The target is a SPOR domain-containing protein from Paracoccus, of which the sequence shown may be a single domain.

Target sequence: MAPVQQASVASGAPLVQIGAFDSGAIAESEWSRVSARYGELFSGKAPVVQEHKAGGRTFYRLRVAGFDNRDDARKFCAALIEAGTDCIPAVAK

Starting binder sequence: QNEWEGWMFEFGEDRRDLDFKLAFARREIAELREMLATGAGDRRETERLLRAYQRRERRLERRLAQ

Predicted structure:
């Protein structure tokens, strides 16, 4: 079964978004790449791939769950940003 | 709600995408400065985070100026 899934986190839970891709498979591949490359940073984190539609196009957002609070997500994003990877804090709906 | 949260990693990034990223970076900077002013959190870590987001802000500003 493909590991593309909707977020199952509580509304308001802190997330980050690290990319958006044309397919869930690409998002899954990117998760595997970054989580392996930054293994310690991603310890205890889980992918959340969400379908998003904008401008008549469909994208798959690669989000990361597993943060206790906004400060935790901020630290995670800062580490990725310094390593050259995009990261934006977000919250679960 | 926020349709632009679905950012793409593609050549020729959308200007709206850059604006969203810049606004978030500035919000983080403001919050980190407040934490320093009030003594909330670990000072050295907060300063490190502030510098990281300030560097991101500068990079985004340069891309928007192109």

Every structure and every effect on binding described here comes from computation, and none has been measured experimentally.

## Round 1: positions 31 and 52

Following p.Glu31Ile and p.Ala52Gly in the binder, predicted affinity for the target decreases relative to the parent, meaning the best design so far, here the starting sequence. The mutations remove a charge from helix 2 and put flexible glycine into helix 3. Neither design can be placed reliably on the target, so contacts cannot explain the difference.

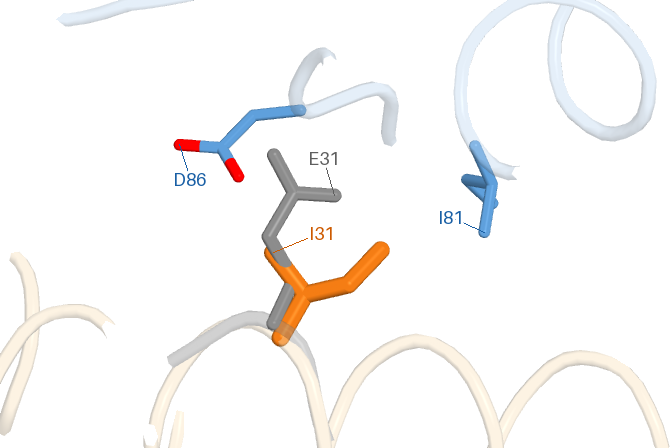
p.Glu31Ile near target Ile81 and Asp86, with the parent laid onto the new pose, the old side chain gray, the new one orange and target residues blue. In every panel, a dashed line is a polar contact in that particular model; the description keeps to bonds found in a majority of the models.

## Round 2: positions 8 and 32

Together, p.Met8Ser and p.Leu32Phe leave the binder's predicted hold on the target looser than the parent's. Helix 1 trades a nonpolar side chain for a small polar one, and helix 2 gains an aromatic ring. The binding mode remains undefined.

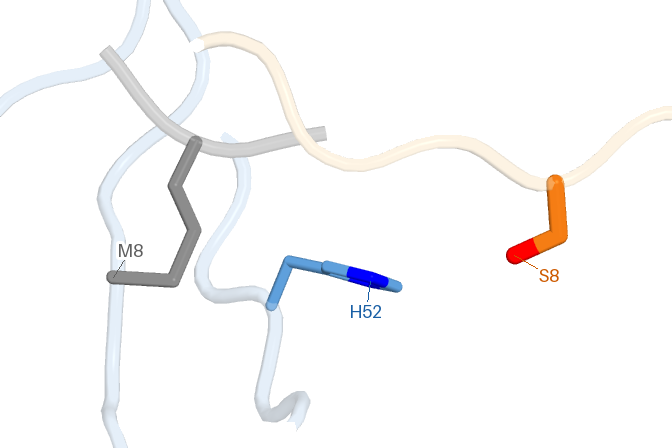
p.Met8Ser near target His52, with the parent laid onto the new pose.

## Round 3: positions 28 and 56

According to the structural model, p.Glu28Ile with p.Arg56Lys decreases binding. An acid in helix 2 becomes hydrophobic, while position 56 in helix 3 stays positive. With no dependable pose, neither change can be tied to a target residue.

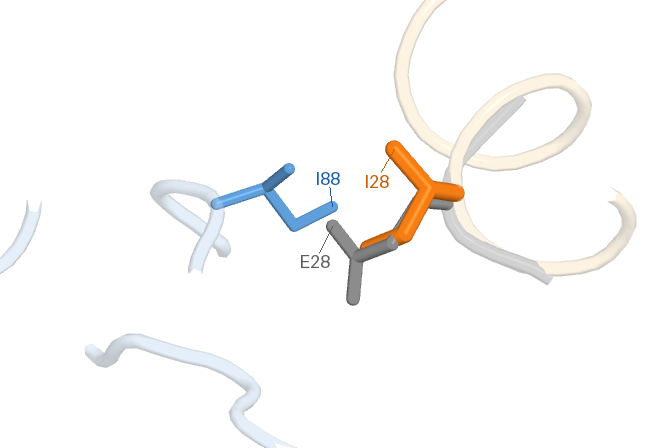
p.Glu28Ile near target Ile88, with the parent laid onto the new pose.

## Round 4: positions 1 and 53

Computed affinity after p.Gln1Asp and p.Tyr53Lys falls below the parent's. Charges appear at the binder's N-terminus and in place of a helix 3 ring, but the binder still has no convincing site on the target.

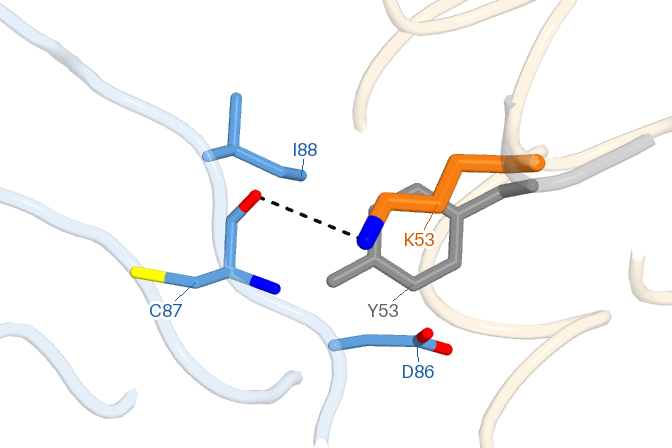
p.Tyr53Lys near target Asp86, Cys87 and Ile88, with the parent laid onto the new pose.

## Round 5: positions 53 and 59

The pair p.Tyr53Met and p.Arg59Phe is expected to loosen the binder's hold. Both make helix 3 more hydrophobic, yet the placement stays too uncertain to interpret.

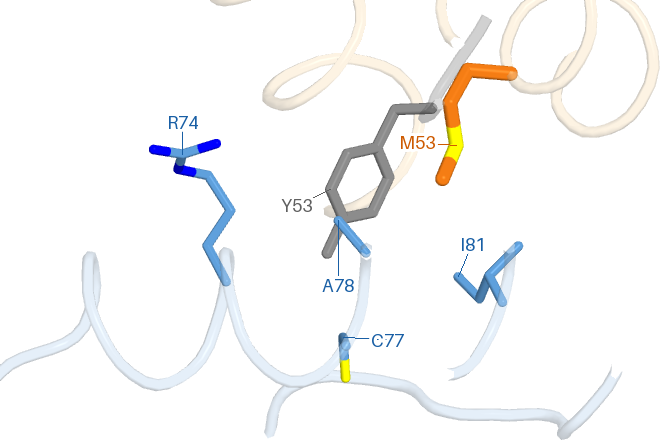
p.Tyr53Met with target Arg74, Cys77, Ala78 and Ile81.

## Round 6: position 53

In the model, p.Tyr53Asp decreases binding. This single change shows that the predictions prefer tyrosine to a short acid at this helix 3 position, although no reliable complex exists to show why.

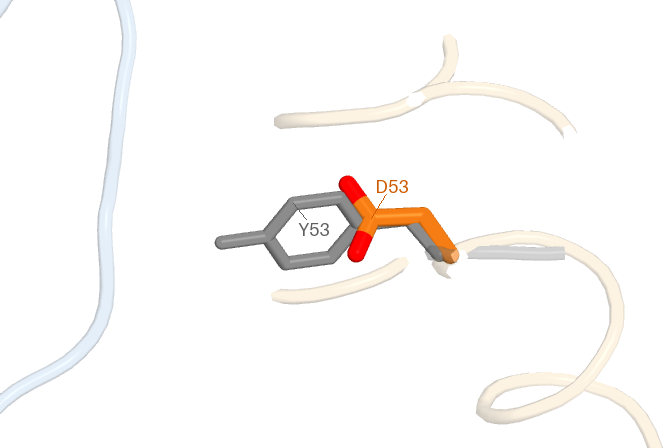
p.Tyr53Asp, with the parent laid onto the new pose and no target residue close enough to draw.

## Round 7: positions 28 and 53

With p.Glu28Asn and p.Tyr53Asn, predicted affinity declines. Small neutral amides replace an acid in helix 2 and a ring in helix 3, again without a trustworthy pose. The starting sequence remains the parent.

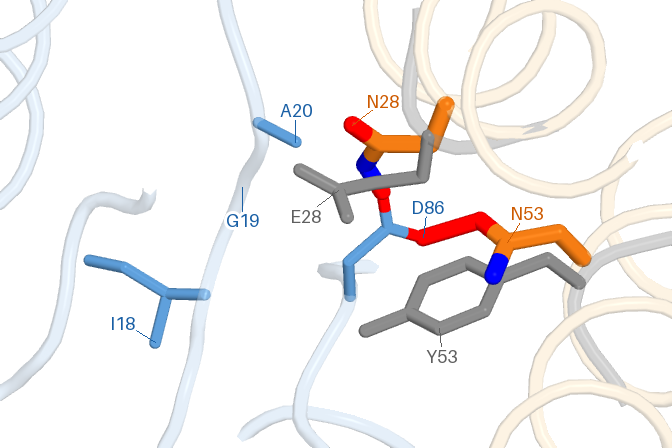
p.Tyr53Asn and p.Glu28Asn near target Ile18, Gly19, Ala20 and Asp86, with the parent laid onto the new pose.

## Round 8: positions 10 and 56

Introducing p.Glu10Pro and p.Arg56Phe leaves the predicted hold far tighter. The binder now adopts a well-defined pose. Its Pro10, in helix 2, rests against target Ala20, Phe21 and Phe59, while its Phe56, in helix 3, lies against target Ile81 and Asp86.

Both mutations replace a charged side chain with a nonpolar one that can be buried at little cost. Either could plausibly anchor the binder, and this round does not separate them. Both are carried forward.

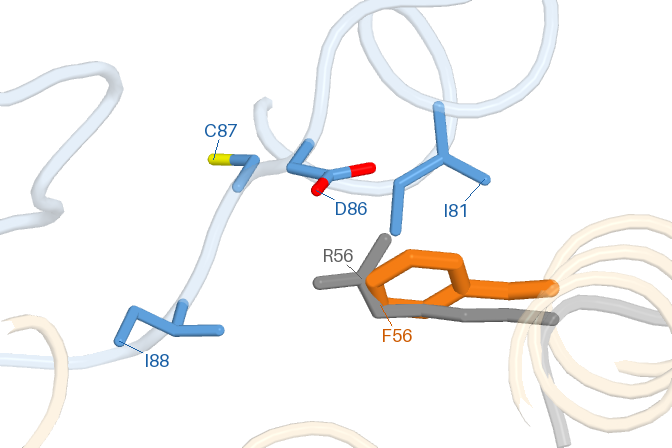
p.Arg56Phe with target Ile81, Asp86, Cys87 and Ile88.

## Round 9: position 10

According to the model, the reversion p.Pro10Glu leaves binding essentially unaffected. The proline's contacts with target Ala20, Phe21 and Phe59 disappear, and the glutamate finds no lasting partner. The pose shifts, bringing binder Glu13 close to the like charge of target Asp86.

This variant differs from the starting sequence only by Phe56, so the phenylalanine is sufficient for the large predicted gain of round 8. Having no clear advantage, the reversion is not adopted and Pro10 stays.

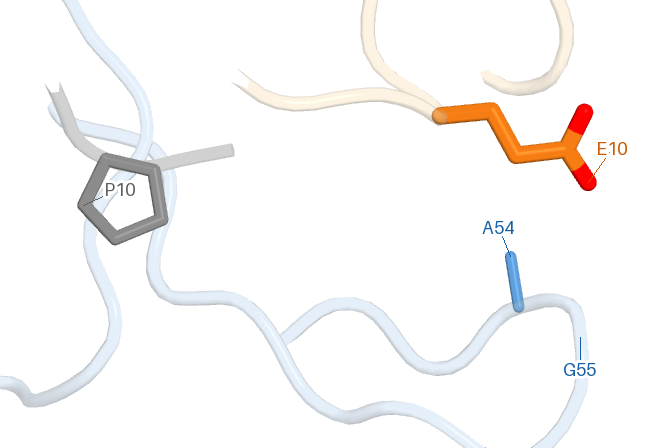
p.Pro10Glu near target Ala54 and Gly55, with the parent laid onto the new pose.

## Round 10: positions 20 and 21

Modelled affinity following p.Phe20Tyr and p.Lys21Ala decreases. Both sit in helix 2. The tyrosine meets target Ile88 as the phenylalanine does. The parent's Lys21 lies against target Asp86 and Ile88 and forms a salt bridge with Asp86, all of which alanine gives up. Losing the lysine is the likelier cause, though a cost from the added hydroxyl cannot be excluded. Neither mutation is kept.

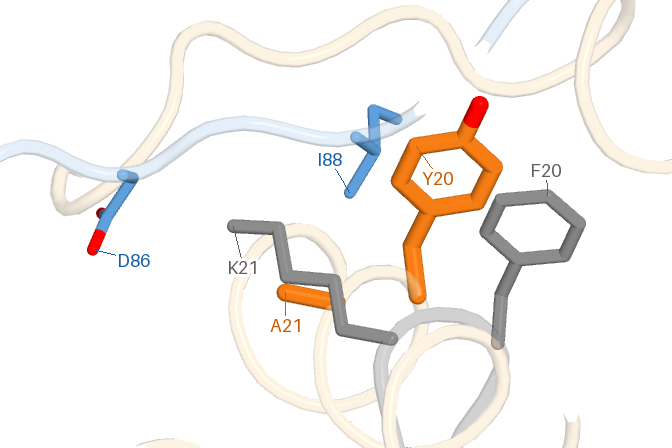
p.Lys21Ala and p.Phe20Tyr with target Asp86 and Ile88.

## Round 11: position 56

The mutation p.Phe56Val leaves the computed hold far looser. Where the parent's ring covers target Ile81 and Asp86, the valine variant has no reliable pose at all. Hydrophobicity alone thus seems insufficient: a short, branched side chain probably cannot span the same surface, and it also suits a helix less well. Phe56 stays.

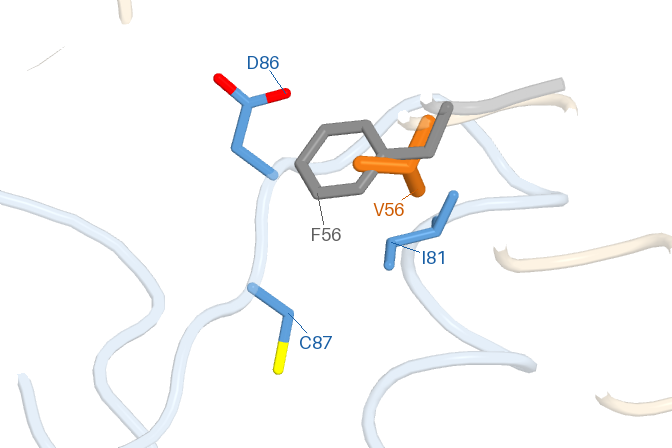
p.Phe56Val near target Ile81, Asp86 and Cys87, with the variant laid onto the parent's pose.

## Round 12: position 52

The model indicates that p.Ala52Val increases binding. The parent's Ala52, one turn from Phe56 in helix 3, touches Ala78 and Glu82 on a target helix. Valine keeps both and also reaches target Ile81, so its extra methyl groups probably fill space beside the ring.

The pose adjusts. Binder Glu28 takes up contact with target Pro89 as binder Phe24 leaves it, binder Pro10 parts from target Ala20, and the salt bridge from binder Glu5 to target Arg61 is lost. The predicted gain survives these losses, and the variant becomes the parent.

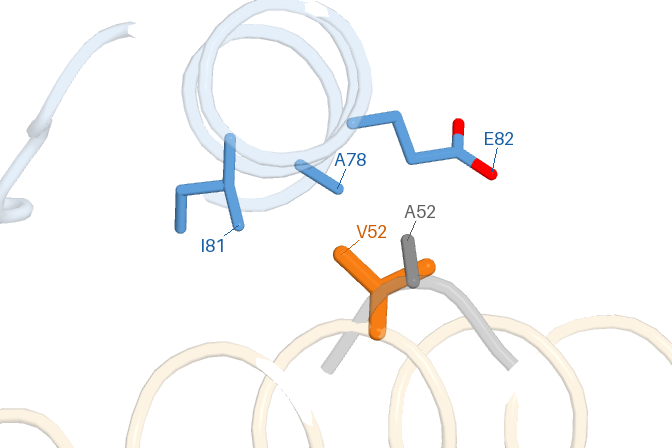
p.Ala52Val with target Ala78, Ile81 and Glu82.

## Round 13: positions 28 and 53

After p.Glu28Asn and p.Tyr53Phe, expected affinity is lower than the parent's. Binder Glu28 forms salt bridges with target Arg70 and Arg74. Asparagine still touches target Pro89, and it contacts and hydrogen-bonds to Arg74, but it has no charge to offer either arginine.

Binder Tyr53 lies against target Arg74, Ala78 and Ile81 and hydrogen-bonds to the Arg74 backbone. Phenylalanine lacks the hydroxyl for that bond and exchanges Ala78 for target Cys77 and Pro89. Binder Leu49 also loses touch with Arg74. Either mutation could account for the decline, since each removes polar interactions around the same arginine, and both are discarded.

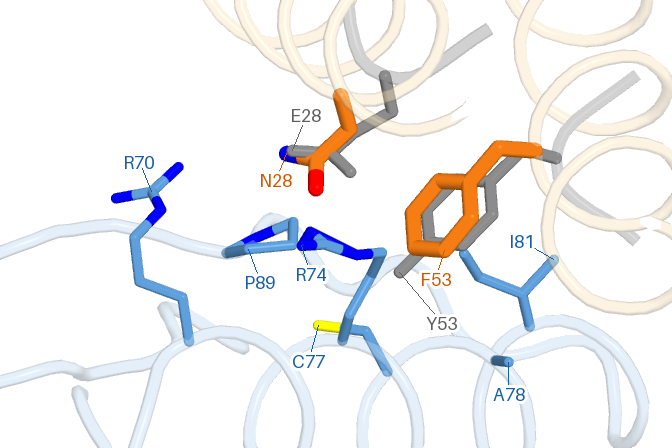
p.Tyr53Phe and p.Glu28Asn with target Arg70, Arg74, Cys77, Ala78, Ile81 and Pro89.

## Round 14: positions 56 and 59

Combining p.Phe56Asn and p.Arg59Tyr leaves the predicted hold far looser. Asparagine retains the ring's contact with target Ile81 but not with Asp86. The parent's Arg59, a turn further along helix 3, hydrogen-bonds to the backbone of target Ile81, touches Gly84 and pairs with Asp86, whereas tyrosine makes no stable contact. The pose moves, and binder Arg63 also loses its salt bridge to Asp86.

Helix 3 therefore gives up both its ring at 56 and its charge pairing with the target loop. The share due to each mutation is unknown, and the parent is unchanged.

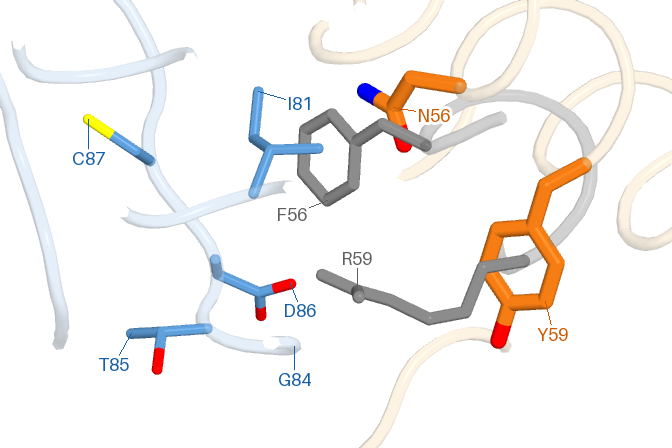
p.Phe56Asn and p.Arg59Tyr with target Ile81, Gly84, Thr85, Asp86 and Cys87.

## Round 15: position 20

According to the model, p.Phe20Asp decreases binding. In this parent, Phe20 only grazes target Arg61 and Ile88. Aspartate engages neither, despite the arginine's opposite charge, and binder Glu45 loses contact with target Lys75. Such light contacts explain the result only in part; the ring may shelter the edge of the interface or support helix 2. Phe20 is retained.

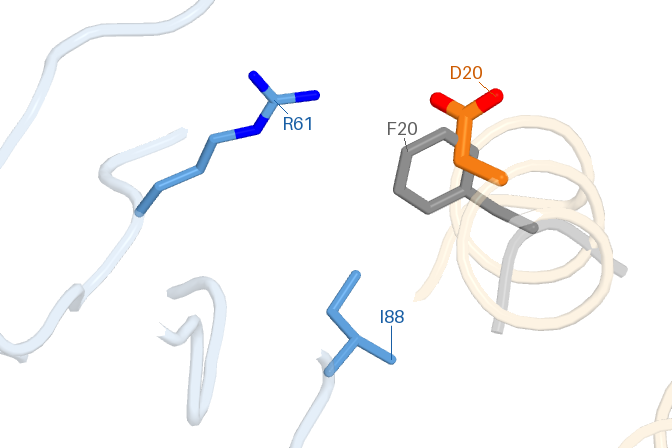
p.Phe20Asp with target Arg61 and Ile88.

## Round 16: positions 11 and 59

Predicted affinity following p.Phe11Leu and p.Arg59Lys decreases. Position 11, in helix 2, has no persistent target contact with either side chain. Lys59 keeps the positive charge but only brushes target Gly84 and Asp86, without the arginine's salt bridge or its hydrogen bond to the Ile81 backbone. The pose shifts, and binder Met8 meets target Gly19.

Arginine's longer reach and branched guanidinium group may be what lets it serve two partners at once, although an indirect effect of Leu11 remains possible. Neither mutation is carried forward.

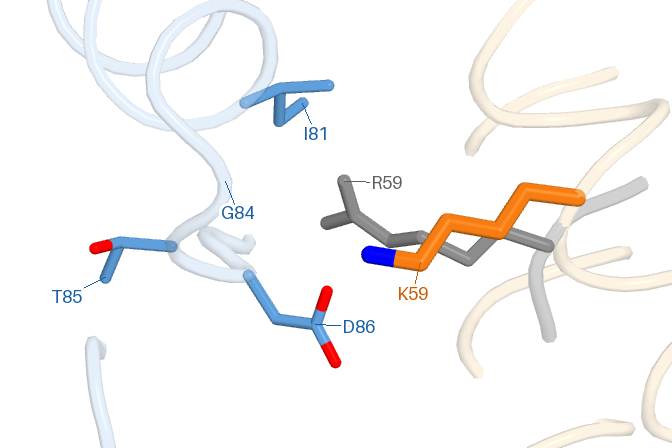
p.Arg59Lys with target Ile81, Gly84, Thr85 and Asp86.

## Round 17: positions 13 and 24

Together, p.Glu13Leu and p.Phe24Met leave the modelled hold tighter. Both lie in helix 2. The parent's Glu13 has no regular partner, whereas leucine settles against Phe59 on a target strand. Met24 contacts target Ile88 just as Phe24 does, and the pose shifts.

The new hydrophobic contact is an appealing explanation, but flexible methionine may also fit Ile88 better, and neither change is tested alone. Both enter the parent.

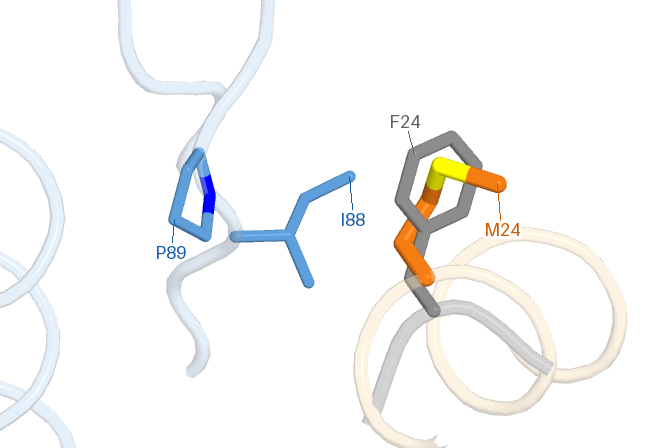
p.Phe24Met with target Ile88 and Pro89.

## Round 18: position 21

In the structural model, p.Lys21Leu decreases binding. Leucine preserves the lysine's contact with target Ile88 but loses both the packing and the salt bridge at Asp86. The pose changes, and binder Phe11 reaches target Gln17 without making up the difference. Together with the alanine variant of round 10, this suggests that position 21 needs lysine's charge as well as its hydrocarbon stem. Lys21 is retained.

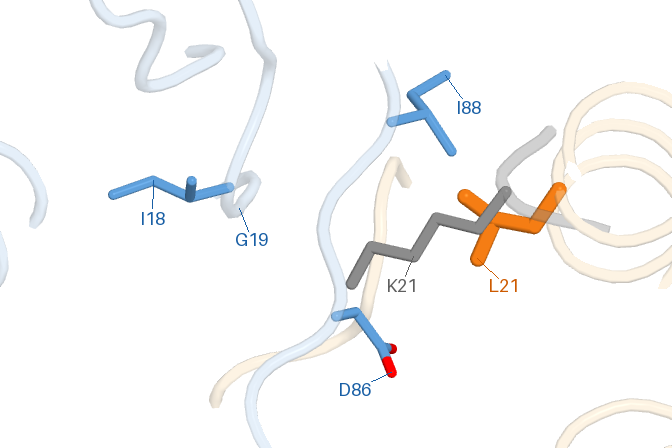
p.Lys21Leu with target Ile18, Gly19, Asp86 and Ile88.

## The resulting design and the target's preferences

The best design is that of round 17, carrying p.Glu10Pro, p.Glu13Leu, p.Phe24Met, p.Ala52Val and p.Arg56Phe. It has a confidently modelled interface and is predicted to bind far better than the starting design.

Final binder sequence: QNEWEGWMFPFGLDRRDLDFKLAMARREIAELREMLATGAGDRRETERLLRVYQRFERRLERRLAQ

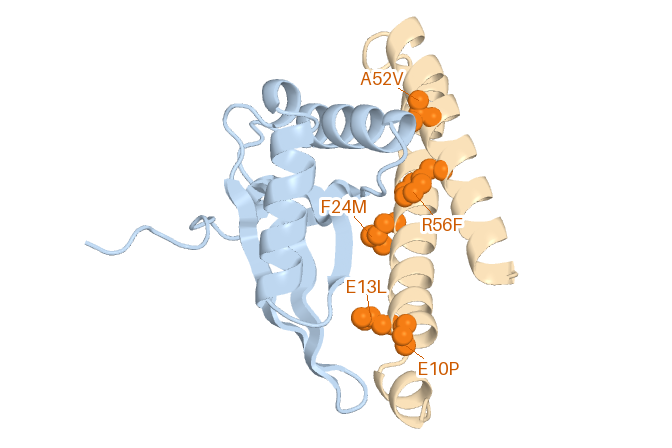
The final complex, with the target pale blue, the binder pale orange and side chains that differ from the start as orange spheres.

Above all, the predictions favor a large aromatic side chain at binder position 56, covering target Ile81, Asp86 and Ile88. Beside it, valine is preferred to alanine at 52, and Tyr53 supplies both a ring for the target helix and a hydroxyl for the Arg74 backbone. Binder Phe20 and Met24 add nonpolar cover over target Ile88, and Leu13 does so over target Phe59. Proline at binder position 10 appears dispensable.

Around this core, the predictions favor complementary charges. Binder Lys21, Arg59 and Arg63 pair with target Asp86, binder Glu28 and Glu31 with target Arg70 and Arg74, and binder Arg48 with target Glu82. Of these, only Lys21 is tested alone in a defined pose.

The changes to avoid are a small side chain at binder position 56, an acid at 20 and a nonpolar replacement for Lys21. On the less direct evidence of paired mutations, the predictions also favor keeping the charge of Glu28, the hydroxyl of Tyr53 and arginine at 59, where even lysine fails to reproduce the contacts.